A binder for this site on the YmaF family protein of a Clostridiaceae bacterium faces a mixed chemical problem. Strands and loops present aromatic and aliphatic side chains among charged ones, so covering the greasy surface also means finding partners for polar groups that lose their water.

Target sequence: MHSHYYLGKTTIDDGHWHNYEGMTSCDPSDPHHTHHMDGKTSLDDGHVHDYHNQTGPAIYIGGKHYHMYCAITKAADGHVHKYEDSTDMYHDEYFKKCPPCNAQCK

Starting minibinder: GELMRKILDLQKEMEKEPKYDKVYEQINQIYARTLHMARRRGLSAEEAKEMFIRKLRENISEKDRKDPKVKKFMDLMIEDFVEDYKELQ

In silico complex, binder last:
């Protein structure tokens, strides 16, 4: 079980954009696994957007993997934003003291 | 190989101190973002390396970049990035 950190900026729509940041869902490290992202954007232009998406499958390189995602926020204030970026790298051989999804270990 | 072992050993050392948790995540996120973007743009290994270094400088605080463990980790990750990127070409 593991998760990934993500940080990004939405597209510019209705004259503004938002930041978003969080941790993905915790999932097993199966070869083609995905994660879910759920959260709220930064408060900008007087509002936030909820977002909920599934990442793409794990992309493996050099004993590490990451995920891409491409999605659209929920509507707020009459508009939506798109967001597309990568999660952080997870080092597949690193680990085992604490799962990254255990709040006590973080 | 030996480079990955050095990276893993330093990660274990940094994990003992919570102050490194955020910058560790930032470096790994910038790594994945840059790798993906450089591949899409068809950059040379040297151009991709330069992009990664620039993204680290732009997104990691000056305080963190001056920390000896963070600097060592960034240097190892840059070397690892170049090796992995060349294998993808």

All structures and binding outcomes here are computed predictions, not measurements. Each variant is made from, and compared with, the best design so far, called the template. Edited residues always belong to the binder.

## Variant 1

His36→Tyr enlarges a helix 2 ring that rests against target Tyr66 and Met68. The result is a large predicted loss. No reliable binding pose emerges, so contacts cannot explain why this template responds badly.

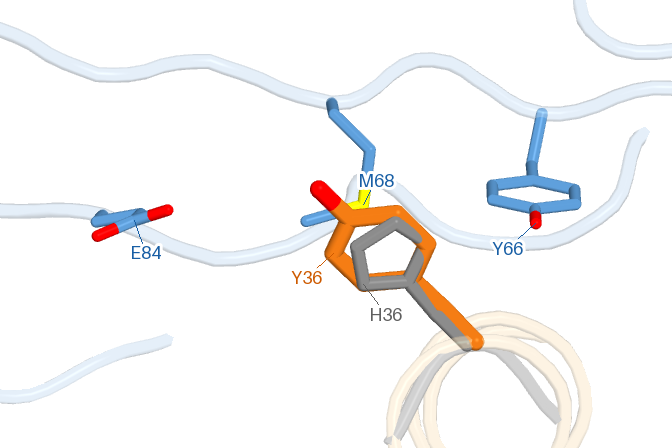
His36→Tyr overlaid on the template's pose, with the old side chain gray, the new orange, and target Tyr66 and Met68 blue. Throughout, dashed lines are the polar contacts of just the one model drawn; some don't hold up in repeat predictions, and the text doesn't count them.

## Variant 2

Leu35→Gly and Leu88→Lys replace two leucines touching target Ile61. The pair is predicted to weaken binding greatly, leaving the pose uncertain. Lost hydrophobic cover or glycine's loosening of the helix could be responsible.

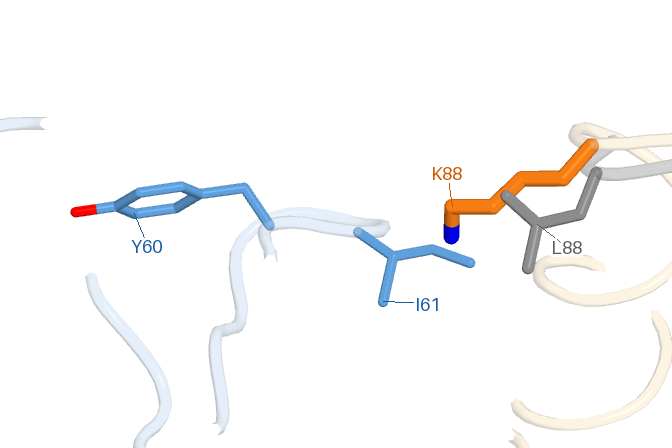
Leu88→Lys overlaid on the template's pose, beside target Tyr60 and Ile61.

## Variant 3

Gln11→Met, Lys12→Tyr and Gln26→Arg come together. Gln11 hydrogen-bonds to target His91, Lys12 lies against target Tyr94, and Gln26 has no steady partner. Predicted affinity rises sharply, and this becomes the template.

Met11 contacts both target rings, Tyr12 grazes Tyr94, and Arg26 reaches target Tyr5 and Leu7, although binder Lys22 loses its hydrogen bond to Tyr5. Broader nonpolar contact may explain the joint gain.

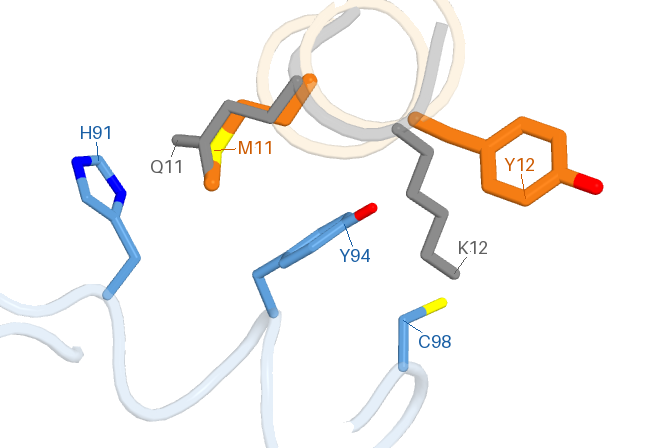
Gln11→Met and Lys12→Tyr near target His91 and Tyr94.

## Variant 4

Met11→Gln and Tyr12→Lys revert the residues by target His91 and Tyr94, while Tyr24→Thr shrinks one brushing His91. This is expected to be a much weaker binder. Gln11 and Lys12 make only glancing contact, Thr24 none, and binder Met77 leaves His91, suggesting a poorly covered target loop.

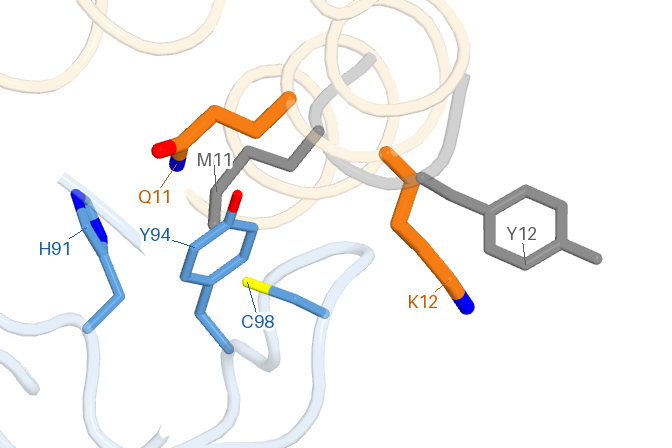
Met11→Gln and Tyr12→Lys near target His91 and Tyr94.

## Variant 5

Asn28→Arg alters a residue that touches target Asp88, pairs backbones with Met89 and hydrogen-bonds to His91. The edit is computed to be unfavorable. Arginine gains a salt bridge to Asp88, but binder Met11 and Met77 lose His91, and binder Glu15 loses its hydrogen bond to target Tyr94. Its bulk probably disturbs the loop.

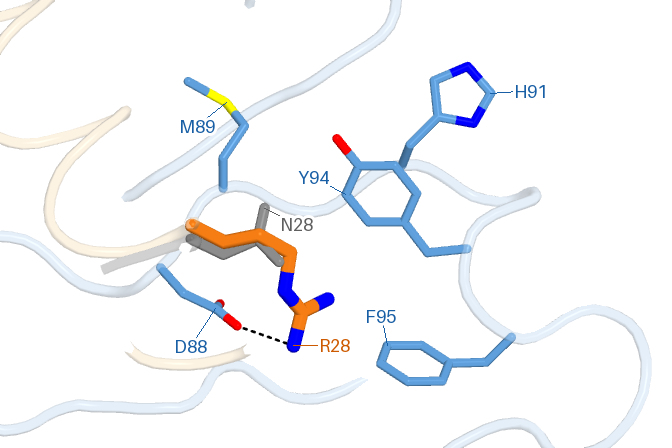
Asn28→Arg among target Asp88, Met89, His91, Tyr94 and Phe95.

## Variant 6

Arg33→Leu replaces a residue that forms a salt bridge with target Asp85 and hydrogen bonds with Ser86 and the Leu7 backbone. Predicted affinity falls steeply. Leucine merely skims Asp85 and Ser86, so the missing polar network is the likely cause.

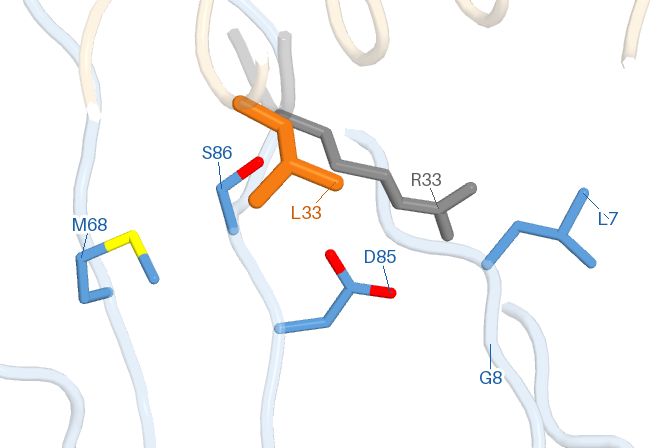
Arg33→Leu near target Leu7, Asp85 and Ser86.

## Variant 7

Asn28→Gln lengthens the residue beside target Asp88, Met89 and His91, and Asp80→Trp replaces a salt-bridge partner of target Lys64. A large predicted loss follows, with no dependable pose. Crowding or lost charge pairing might contribute.

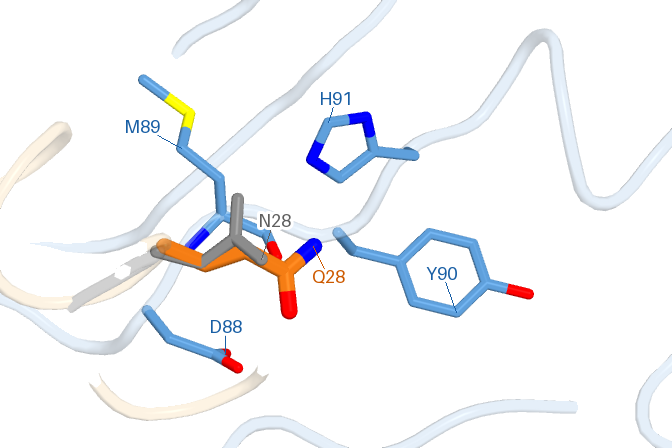
Asn28→Gln overlaid on the template's pose, near target Asp88, Met89 and His91.

## Variant 8

Met11→Tyr changes the contact with target His91 and Tyr94, while Gln29→Ile replaces a hydrogen-bond partner of the target's Ser86 backbone. Together they are computed to be strongly unfavorable. Ile29 finds target Tyr6, Leu7 and Thr87, but Tyr11 disengages and binder Asn28 loses its backbone pairing. The new packing apparently cannot compensate.

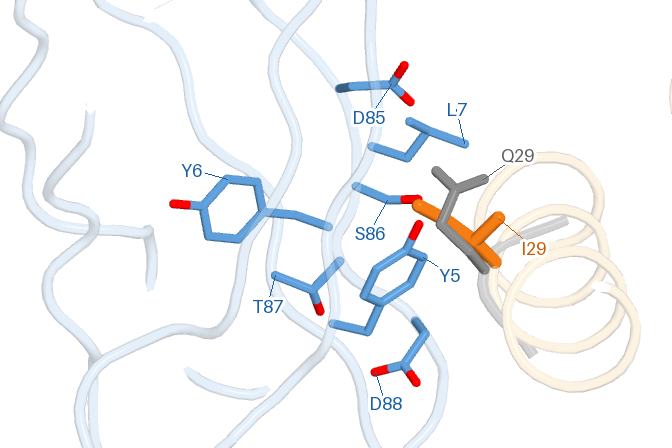
Gln29→Ile among target Tyr6, Leu7, Ser86, Thr87 and Asp88.

## Variant 9

Arg26→Lys, Arg33→Ala and Glu87→Leu alter, respectively, contacts with target Tyr5 and Leu7, the network around target Asp85, and a light touch on target Ile61. A far weaker binder is expected, and it cannot be placed with confidence. Given variant 6, losing Arg33 is a plausible contributor.

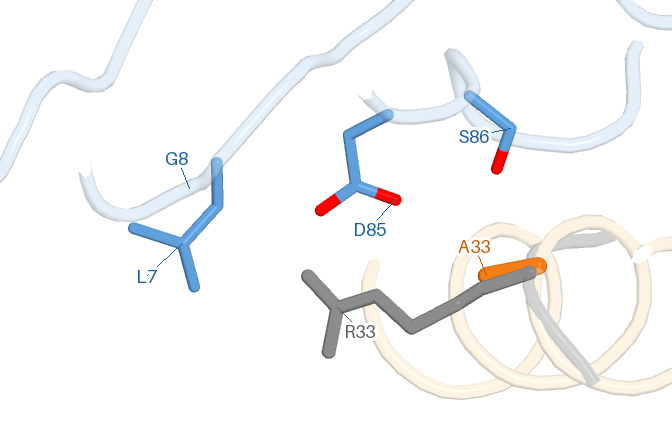
Arg33→Ala overlaid on the template's pose, near target Leu7, Asp85 and Ser86.

## Variant 10

Arg40→Lys and Glu87→Ala change residues grazing target Glu84 and Ile61, respectively, and Lys71→Arg changes one without a steady partner. They are predicted to weaken binding greatly. Lys40 pairs with target Asp85 in a shifted pose, while binder Asn28 and Arg33 lose bonds to the target backbone, probably a poor exchange.

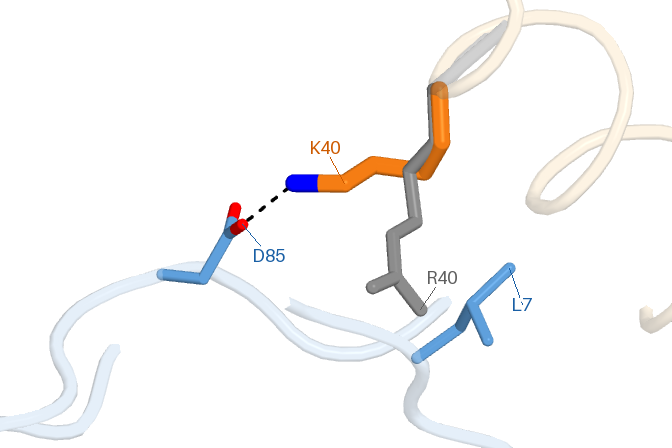
Arg40→Lys near target Leu7 and Asp85, with the template overlaid on the variant's pose.

## Variant 11

Lys22→Arg and Ser61→Gly lie in binder loops, where Lys22 pairs with target Glu21 and Ser61 has no lasting contact. Predicted affinity is about level, so the template stays. Arginine keeps the salt bridge, suggesting either positive side chain serves.

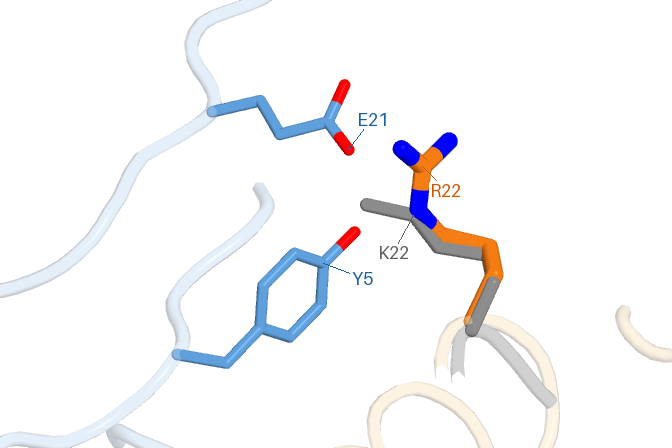
Lys22→Arg beside target Tyr5 and Glu21.

## Variant 12

Glu15→Ala, Arg40→Val and Leu88→Ala shorten residues that respectively hydrogen-bond to target Tyr94, brush Glu84 and cover Ile61. The predicted loss is large. All three contacts fade or vanish, and their costs may add up.

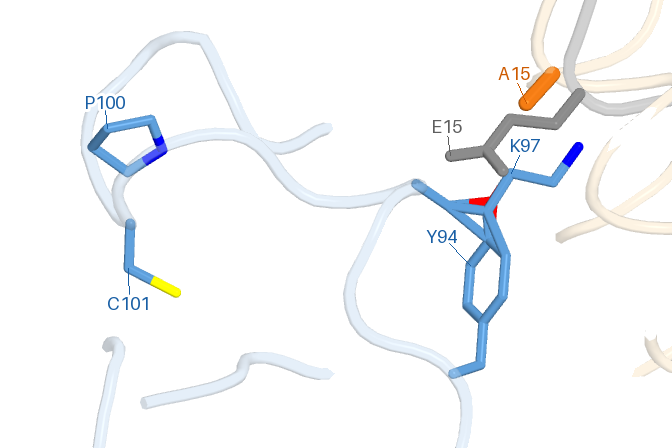
Glu15→Ala near target Tyr94 and Lys97.

## Variant 13

Glu15→Asp trims one carbon from the helix 1 acid bonded to target Tyr94. The edit is predicted to strengthen binding and joins the template. Aspartate keeps the hydrogen bond and adds a salt bridge to target Lys96, so the shorter chain seems to place its charge better.

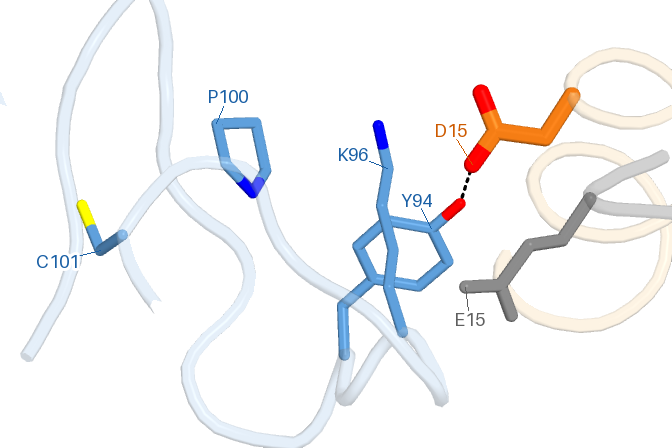
Glu15→Asp near target Tyr94 and Lys96.

## Variant 14

Met11→Gln, now alone, puts an amide where methionine meets target His91 and Tyr94. Predicted affinity falls sharply. Glutamine touches both rings and even hydrogen-bonds to His91, while binder Leu8 loses target Glu93. One hydrogen bond may not repay the cost of stripping water from an amide.

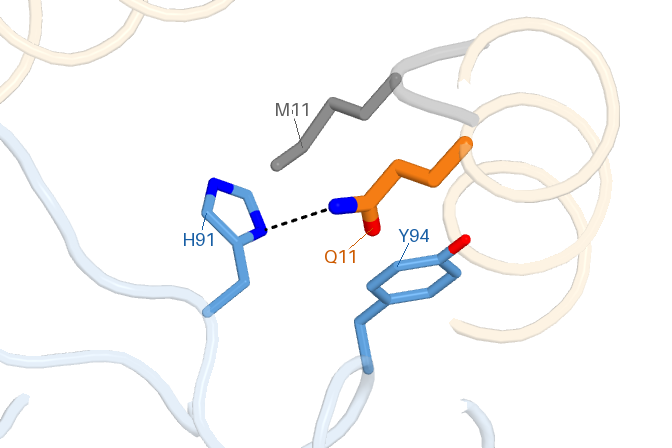
Met11→Gln beside target His91 and Tyr94.

## Variant 15

Met11→Gln is paired with Tyr12→Lys. Met11 sits against target His91 and Tyr94, and Tyr12 now contacts target Tyr94 and Phe95, bonding to the latter's backbone. The pair is computed to be highly unfavorable. Both new residues retain only Tyr94. Since the position 11 edit is costly alone, lysine's share is unclear.

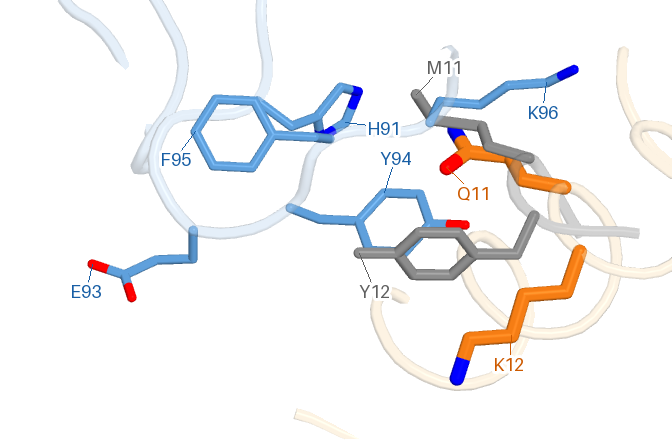
Met11→Gln and Tyr12→Lys near target His91, Tyr94 and Phe95.

## Variant 16

Glu25→Met replaces an acid lying on target Tyr5, and His36→Tyr replaces a ring that touches target Met68 and now hydrogen-bonds to Tyr66. The outcome is a predicted gain, and both edits enter the template.

Met25 spans target Tyr5 and Met23, plausibly a better nonpolar match, while Tyr36 keeps the packing without the hydrogen bond. The contrast with variant 1 suggests that tyrosine's effect depends on its context, and neither edit can be credited separately.

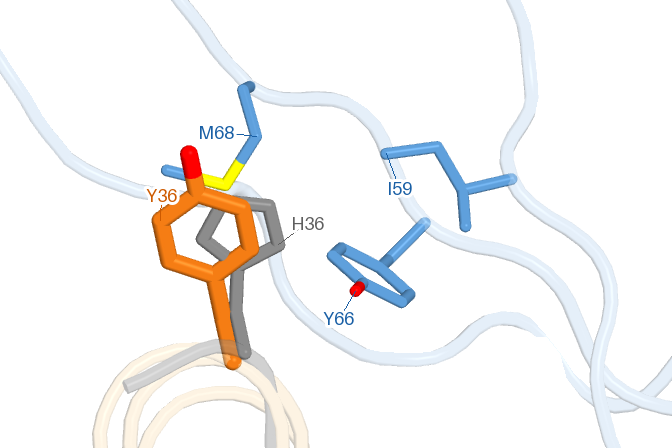
His36→Tyr near target Ile59, Tyr66 and Met68.

## Variant 17

Leu3→Arg adds charge at a helix 1 position with no stable target contact. Predicted binding hardly changes, and the edit is not kept. Contacts around target His91 reshuffle, but arginine stays unengaged, which probably explains the indifference.

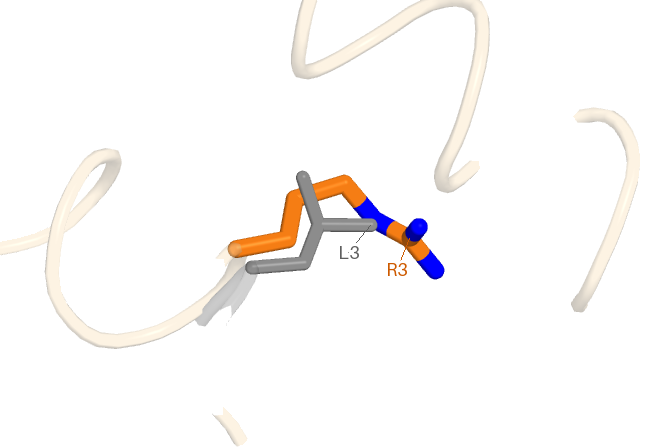
Leu3→Arg, with no target residue close enough to draw.

## Variant 18

Asp21→Glu extends a loop residue that lacks a steady partner. The edit is computed to be neutral and is left out. The new glutamate forms a salt bridge with target Lys96 as binder Asp15 loses its packing there, so the effects may cancel.

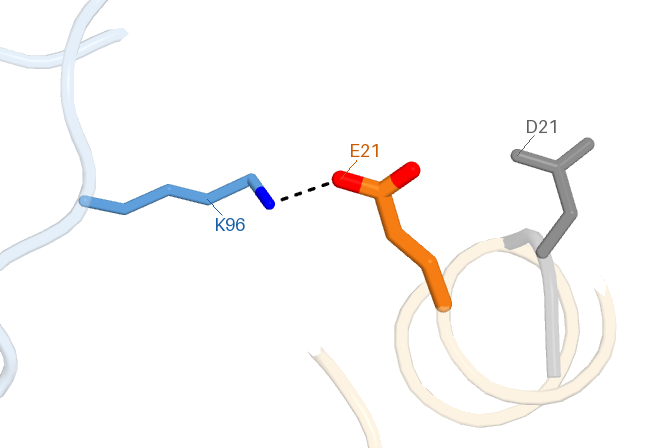
Asp21→Glu beside target Lys96.

## The final design

The best design is variant 16, which carries Gln11→Met, Lys12→Tyr, Glu15→Asp, Glu25→Met, Gln26→Arg and His36→Tyr. It is expected to be a much stronger binder than the start.

Final sequence: GELMRKILDLMYEMDKEPKYDKVYMRINQIYARTLYMARRRGLSAEEAKEMFIRKLRENISEKDRKDPKVKKFMDLMIEDFVEDYKELQ

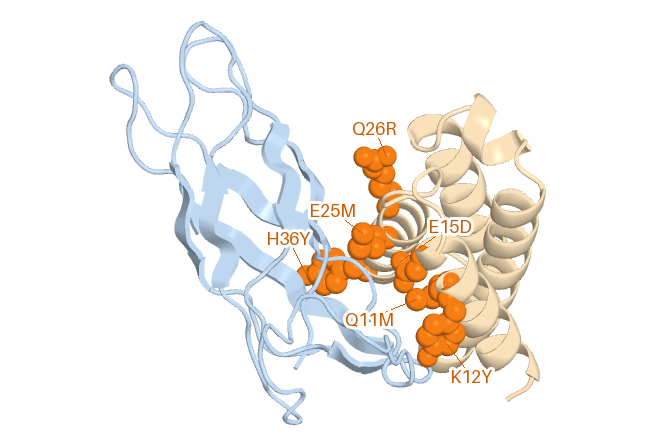
The final complex, with the target pale blue, the binder pale orange and changed side chains as orange spheres.

On binder helix 1, the predictions favor flexible, nonpolar Met11 against target His91 and Tyr94, and a short acid at 15 reaching Tyr94 and Lys96. On helix 2, they favor compact Asn28 by target Met89 and Arg33 paired with target Asp85.

Other preferences rest on combined edits: binder Tyr12 by target Phe95, Met25 and Arg26 over target Tyr5, polar Gln29 by target Ser86, leucines 35 and 88 around target Ile61, and Asp80 facing target Lys64. Tyrosine at 36 depends on its setting.

The predictions disfavor glutamine at 11, bulk at 28, a nonpolar residue at 33, and new salt bridges that come at the expense of existing packing and backbone hydrogen bonds.